The target was a putative restriction endonuclease domain-containing protein from Pirellulaceae.

Target sequence: MSQPSSLPHYTYGDYCQWQGDWELHQGIPIAMTPSPFGRHQVLVTRLAWLIQSDIEANSCDCQAIVDLDWVVSDDTVVRPDLLVVCGEIPDRHLQSLPSLVIEVLSPSTRTNDLGYKRELYQREQVPHYLIVDTEKSSVTQMALQDGHYISHTIETATLTVNLADDCTITVDLQKLFR

Starting minibinder: GSEKKREKFQRLQALIKLIVKEFFDALEDLIQYLEKAKAEGDEDEAKELKEDIESMLEQMEKAIIELIRMNLKQQ

Folding the sequences together gives this model.
């Protein structure tokens, strides 16, 4: 009985040559499956608008960005549905730590795939990670406490995110899920 | 040599199996939704779900083709 060969190991340089929508997870290409539902895209759009509007209302030096690649390392590249960068905005792919990452679940997305993302964002110390559940109309907020995520799920209220010193935003879930 | 090419082909096979599994897992959810829509007699939703399944299959085909291209470029 033979054992299978190890998987290939690709780099960011390789990633830049690929056609289609991909992520790179510790050297392994992962195809991004499309969301079949317009509701996913509507929620991403509403999130971007709600967050950016509040960023501007509070005069924060931050930017909400949709579908931007984040180069975590030479062998790990992710493309969150939405991220927030404070300070300098990249010309190309993000190379620095975002203040906030958001993933919107779709019916075609398996929950186990988000286990990797939670572990990755915690390891990289992303201050806030939001998981938006379209079926439950809820948001789970993962926030760092002593280097580990502490989570709570919000369904009908507002959530508050501290993006940077002197920048706190509020997202109204009734506006998000209407 | 030929041993190195055989190992590279085996790595491609392993990667294709991984990608196909991920697409098939996503398709399984859509197929279950389609079966439910058909059982409930929701013809409009069933039609939309069939179109979504076909789109997912097209994306899987494109991904597999690109994986093969990635493998060829690494020689």
């Amino acid at each position: 009985m033979s054992q299978p060969s190890s998987l290939p190991h690709y780099t960011y340089g390789d990633y830049c040559q690929w056609q289609g929508d991909w992520e790179l997870h510790q050297g392994i290409p992962i195809a991004m499956t499309p969301s079949p539902f317009g509701r996913h895209q509507v929620l991403v759009t509403r999130l971007a608008w709600l967050i950016q509007s509040d960023i501007e209302a509070n005069s924060c030096d931050c930017q909400a960005i949709v579908d931007l690649d984040w180069v975590v390392s030479d062998d790990t590249v992710v493309r969150p549905d939405l991220l927030v960068v404070c300070g300098e905005i990249p010309d190309r792919h993000l190379q620095s730590l975002p203040s906030l990452v958001i993933e919107v679940l779709s019916p075609s997305t398996r929950t186990n795939d988000l286990g990797y993302k939670r572990e990755l964002y915690q390891r990289e110390q992303v201050p806030h990670y939001l998981i938006v559940d379209t079926e439950k109309s809820s948001v789970t907020q993962m926030a760092l406490q002593d280097g580990h995520y502490i989570s709570h799920t919000i369904e009908t209220a507002t959530l508050t995110v501290n993006l940077a010193d002197d920048c706190t935003i509020t997202v109204d879930l009734q506006k998000l899920f209407r | 040599g030929s041993e190195k090419k055989r190992e590279k082909f085996q790595r491609l096979q392993a990667l294709i199996k991984l990608i196909v599994k991920e697409f098939f897992d996503a398709l399984e959810d859509l197929i279950q939704y389609l079966e439910k829509a058909k059982a409930e007699g929701d013809e409009d939703e069933a039609k939309e779900l069939k179109e979504d399944i076909e789109s997912m299959l097209e994306q899987m085909e494109k991904a597999i083709i690109e994986l093969i291209r990635m493998n060829l470029k690494q020689q």

All structures and binding outcomes here were predicted by a model, not measured.

The first variant, R11L+L30Y+M70S+Q74I, ranked far worse than the starting design, which remained the current lead. On binder helix 2, Met70 had nestled among the target's Tyr10, Trp18, Trp22 and Pro29, while Leu30 on helix 1 had met target Pro36. Small, polar serine probably suited that aromatic patch poorly, but the variant could not be placed reliably and no replacement was tested alone.

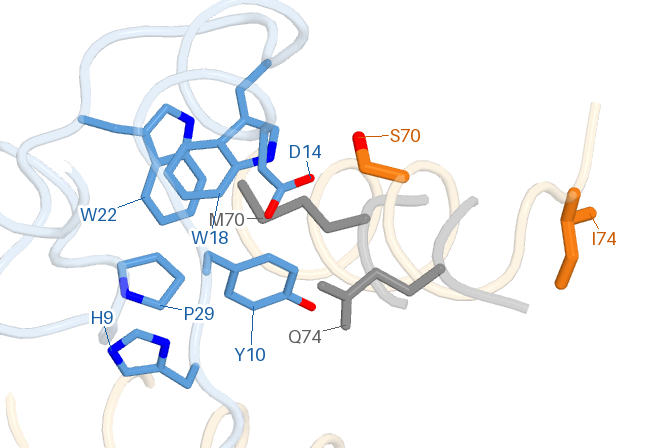
M70S+Q74I overlaid on the earlier pose near target Tyr10, Trp18 and Trp22, with old side chains gray, new ones orange and target residues blue. Dashes in these pictures mark polar contacts in a single prediction; the discussion ignores those that don't recur across predictions.

M70I+Q74K was less likely to bind, by the model. Both original binder residues had touched target Tyr10. Branched isoleucine may have fitted the surrounding rings less readily than flexible methionine in this background, though no dependable structure emerged to show it.

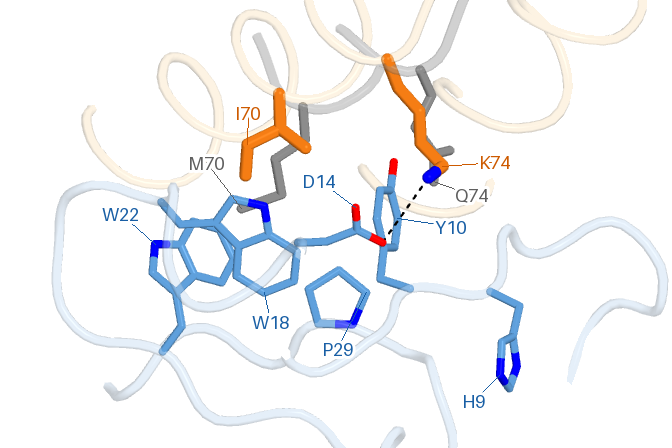
M70I+Q74K beside target Tyr10, Asp14, Trp18 and Trp22.

F23M+A26M, in helix 1, was predicted to be strongly deleterious. Binder Phe23 had rested on target Ala31 and Thr33, and binder Ala26 on target Ser108. The new arrangement was uncertain; losing a flat ring or crowding a small site could each have hurt.

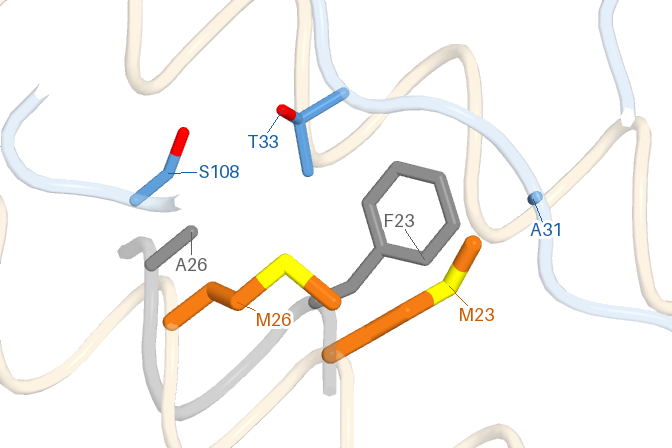
F23M+A26M with target Ala31, Thr33 and Ser108.

With D25E+E66S, the design was expected to be a much weaker binder, and its position was unresolved. Binder Asp25 had touched target Arg110. On helix 2, Glu66 had lain against the target's Trp18, Gln19 and Trp22 and hydrogen-bonded to the Gln19 backbone, a reach that serine probably lacked.

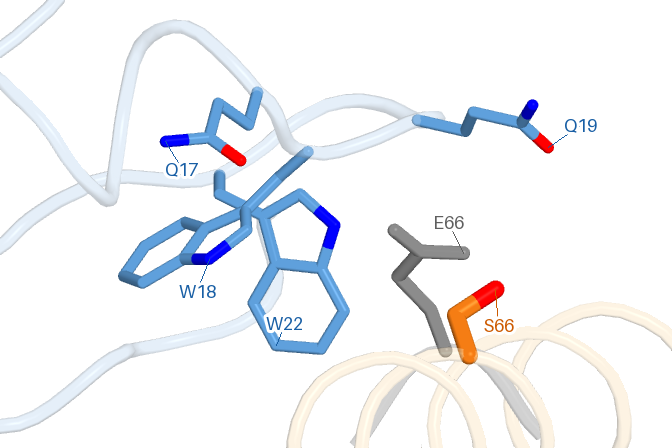
E66S overlaid on the earlier pose near target Trp18, Gln19 and Trp22.

L15A+R69K was computed to be highly unfavorable. Leu15 on helix 1 had covered target Pro8 and Pro29, and Arg69 on helix 2 had hydrogen-bonded to target Gln19. Shorter side chains may have given up these contacts, but the model found no convincing placement.

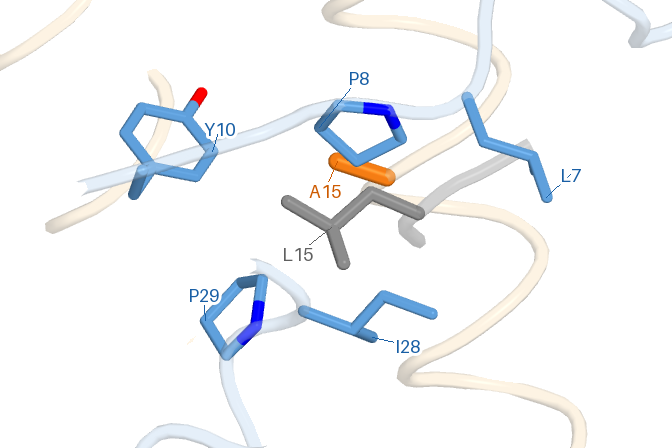
L15A near target Pro8 and Pro29.

D29E+E58K+L67M+M70I ranked better and became the current lead. On helix 1, the longer Glu29 settled against target Pro107, while Lys58 on helix 2 made no lasting contact. Binder Met67 reached target Trp18 as well as Trp22 and Pro29, whereas binder Ile70 kept only Trp18. Elsewhere, the binder's Ala14, Ile19 and Asn71 gained contacts with target Leu7, Trp22 and Tyr10, respectively. Methionine at 67 may have compensated for its removal at 70, although no replacement could be credited alone.

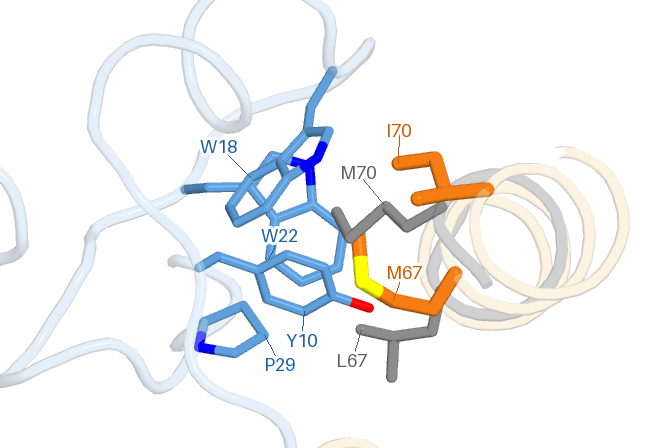
L67M+M70I among target Tyr10, Trp18, Trp22 and Pro29.

Y33K+M56Y ranked worse than the new lead. On helix 1, position 33 traded packing against target Phe37 for a salt bridge to target Glu135. On helix 2, Tyr56 spread across target Thr33, Pro34 and Pro36 and hydrogen-bonded to the Pro34 backbone. These additions may not have repaid the lost aromatic contact or the cost of shedding water.

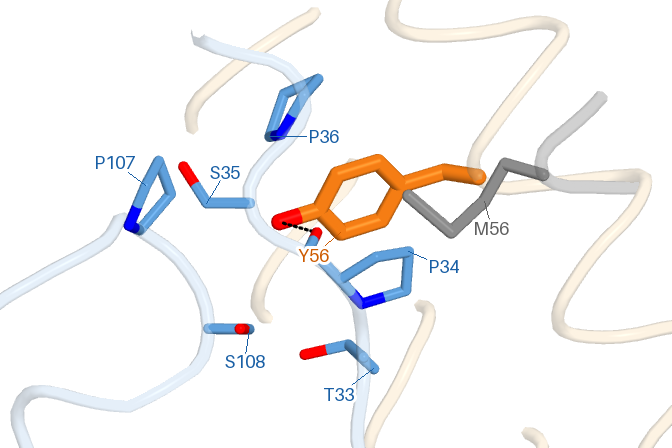
M56Y beside target Thr33, Pro34 and Pro36.

I19D+E22K made binding far less likely, by the model, and yielded no trustworthy complex. In helix 1, Ile19 had leaned on target Trp22, while Glu22 had only grazed target Ile30 and Thr33. Putting a charge in place of a hydrophobic contact was a plausible cause.

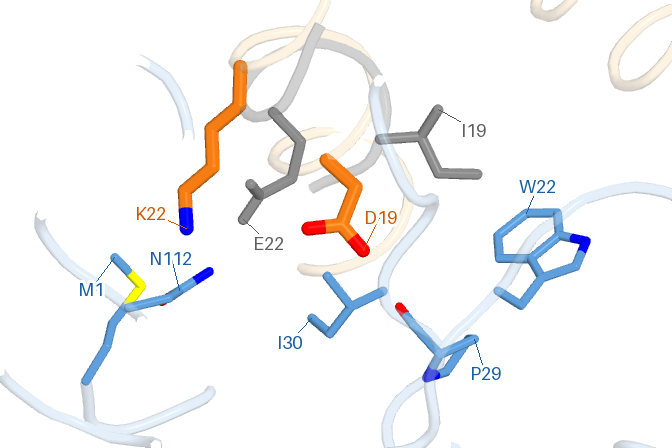
I19D+E22K overlaid on the earlier pose near target Trp22 and Ile30.

For Y33Q+E66K, the prediction was strongly deleterious. The binder lost both the ring that had met target Phe37 and the carboxylate that had accepted a hydrogen bond from the target's Gln19 backbone. Lysine's charged amine could not serve as that acceptor, though the variant's own contacts remained uncertain.

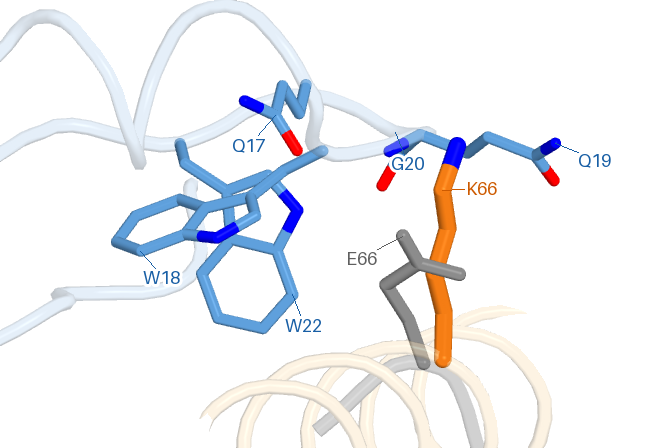
E66K overlaid on the earlier pose near target Trp18, Gln19 and Trp22.

R11F+E22N+A26V+M67L was predicted to be roughly neutral and was not kept. The binder shifted, with Phe11 on helix 1 lying against target Leu7, Pro8 and Ile28, and its Val26 adding target Pro36. Binder Leu67 retained target Trp22 but not Trp18 or Pro29, so gains and losses may have cancelled.

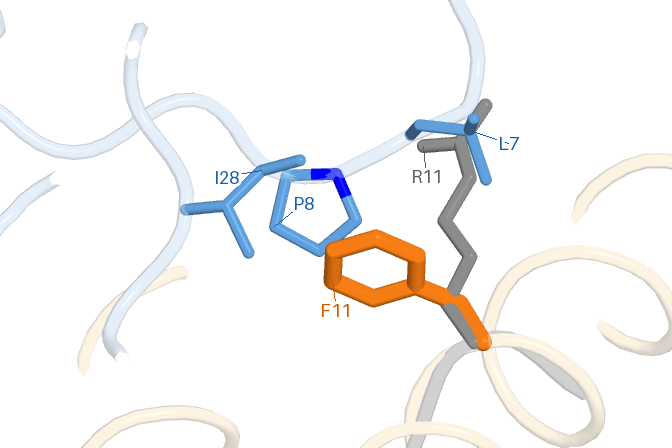
R11F near target Leu7, Pro8 and Ile28, with the old binder overlaid on the new pose.

A14M+L30A+Q59L+A63V ranked far worse, with no well-defined binding mode. On helix 1, Ala14 had faced target Leu7, and Leu30 had covered target Pro36 and Phe37. On helix 2, Gln59 and Ala63 had met target Pro34 and Trp22, respectively. Enlarging the alanines could have caused crowding, while trimming the leucine could have left a gap.

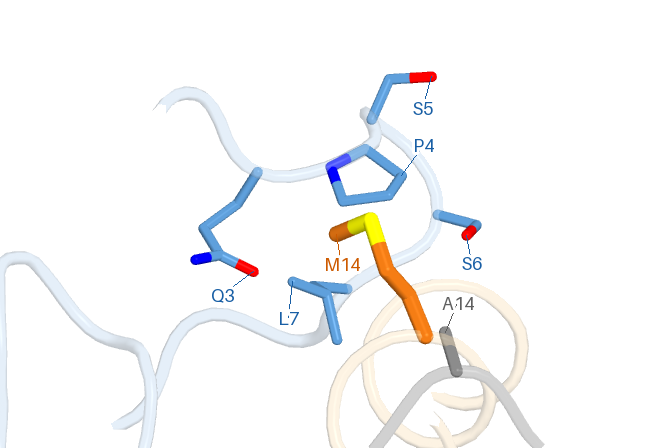
A14M overlaid on the earlier pose near target Ser5, Ser6 and Leu7.

L15I+L18Y, both in helix 1, gave what was expected to be a much weaker binder. Binder Leu15 had fitted among target Pro8, Tyr10 and Pro29, while binder Leu18 had skimmed the target strand from Ile28 to Ile30. Altered branching or added bulk may have spoiled this fit, but the modelled complex was too uncertain to tell.

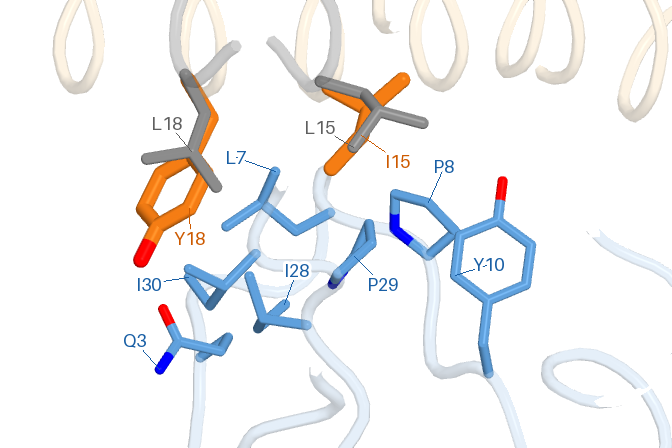
L15I+L18Y near target Pro8, Tyr10, Ile28 and Pro29.

R11W+Q74K was computed to be favorable, and both replacements entered the current lead. Trp11 on helix 1 lay against target Leu7 and Pro8 and hydrogen-bonded to the target's Ser6 backbone, consistent with indole offering both a broad face and a donor. Lys74 on helix 2 rested on target Tyr10, hydrogen-bonded to the target's His9 backbone and formed a salt bridge with target Asp14. Either replacement could have driven the gain; Q74K had earlier been part of a losing pair, so context may have mattered.

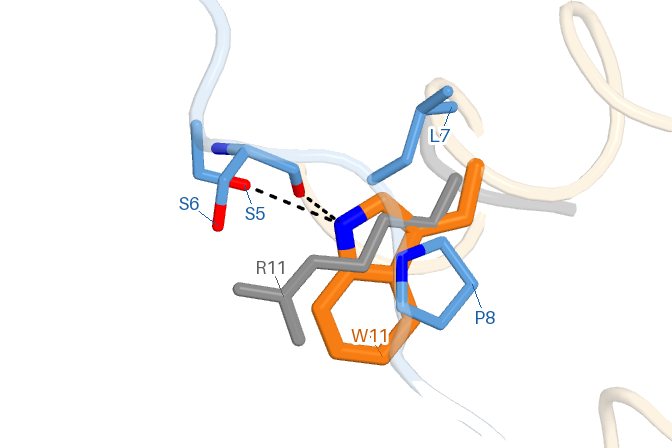
R11W beside target Ser6, Leu7 and Pro8.

K8Q+M56E was predicted to be deleterious. Position 8 on helix 1 had no stable target partner before or after. Binder Met56 had pressed against target Pro34, which glutamate merely brushed, suggesting that a charge suited this proline-rich loop poorly.

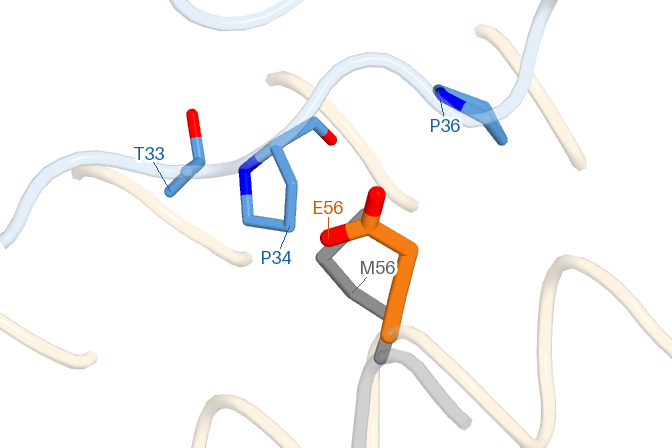
M56E near target Thr33, Pro34 and Pro36.

E22Q+I70L ranked worse. Binder Gln22 kept its contact with target Ile30 and added a hydrogen bond to the target's Ala31 backbone, but binder Leu70 held target Trp18 without Tyr10. The binder's Leu30 also lost target Phe37, and its Lys74 lost the bond to target His9. Those losses apparently outweighed the new bond and some extra packing along helix 1.

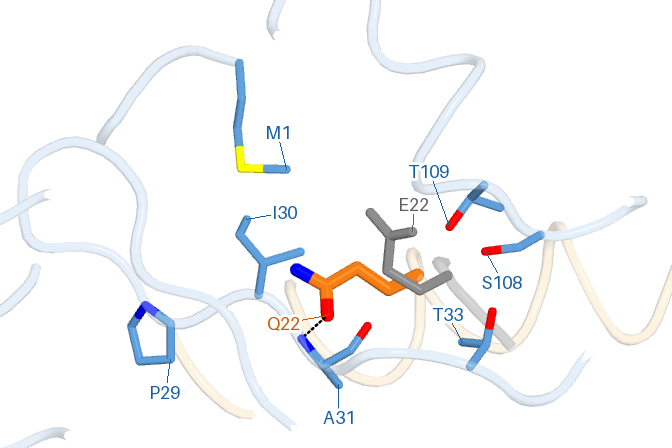
E22Q beside target Ile30, Ala31 and Thr33.

The variant E7N+Q10S+E66W+I70L was far less likely to bind, by the model, and could not be positioned with confidence. Binder positions 7 and 10 had made little or no contact, pointing suspicion toward helix 2. Like serine and lysine before it, tryptophan removed the carboxylate at 66 that had engaged target Gln19, though each came with other replacements.

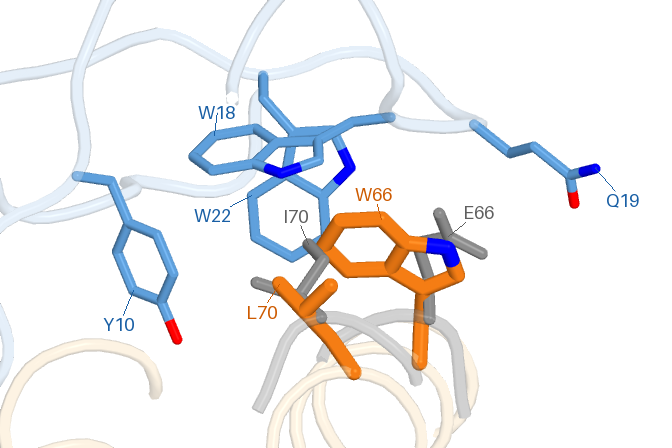
E66W+I70L overlaid on the earlier pose near target Tyr10, Trp18, Gln19 and Trp22.

E22D+N71F was predicted to be beneficial and was carried forward. On helix 2, Phe71 packed against target Pro8, where asparagine had only grazed target Tyr10. On helix 1, the shorter Asp22 withdrew from target Ile30, and Trp11 gained target Tyr10 and Pro29, although binder Ile19 and Ala63 lost target Trp22. More aromatic packing around the target's prolines was a plausible explanation, but the two replacements were not separated.

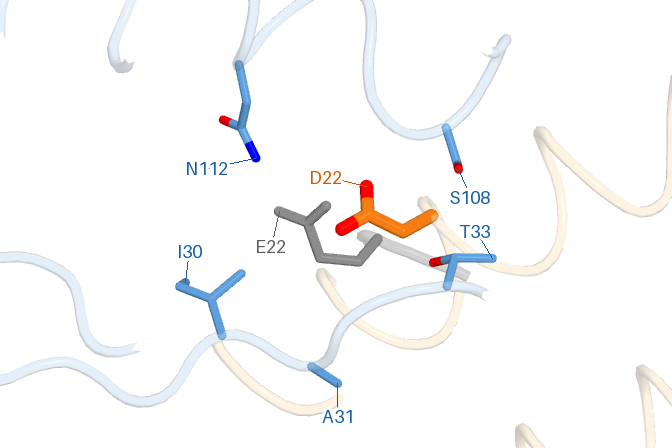
E22D near target Ile30, Thr33 and Ser108.

This variant was the best overall, ranking far better than the start with a confidently predicted interface. It carried R11W+E22D+D29E+E58K+L67M+M70I+N71F+Q74K.

Final sequence: GSEKKREKFQWLQALIKLIVKDFFDALEELIQYLEKAKAEGDEDEAKELKEDIESMLKQMEKAIIEMIRIFLKKQ

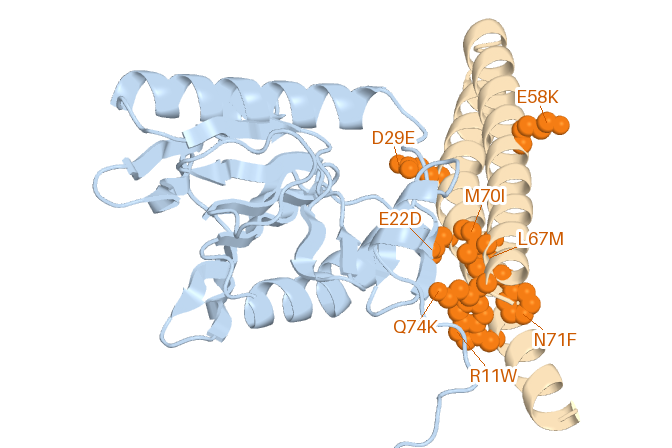
The whole final complex, with the target pale blue, the binder pale orange and side chains that differ from the start as orange spheres.

Although replacements always came in groups, the predictions favored a binder that covered the target's prolines and aromatic rings with nonpolar side chains. Aromatics at binder positions 11 and 71 suited the area around target Pro8, with binder Leu15 on target Ile28. The binder's flexible Met67 and branched Ile70 together covered target Tyr10, Trp18, Trp22 and Pro29, while its Phe23, Leu30, Tyr33 and Met56 lined the target loop from Thr33 to Phe37. The favored polar pairings were binder Glu66 with the target's Gln19 backbone, binder Lys74 with target Asp14, and binder Glu29 with target Arg39.

The predictions disfavored variants that put charge at binder positions 19, 33 or 56, replaced Leu15, Phe23, Leu30 or Glu66, or placed serine or leucine at 70. An added hydrogen bond or salt bridge was not enough on its own to make a variant rank better.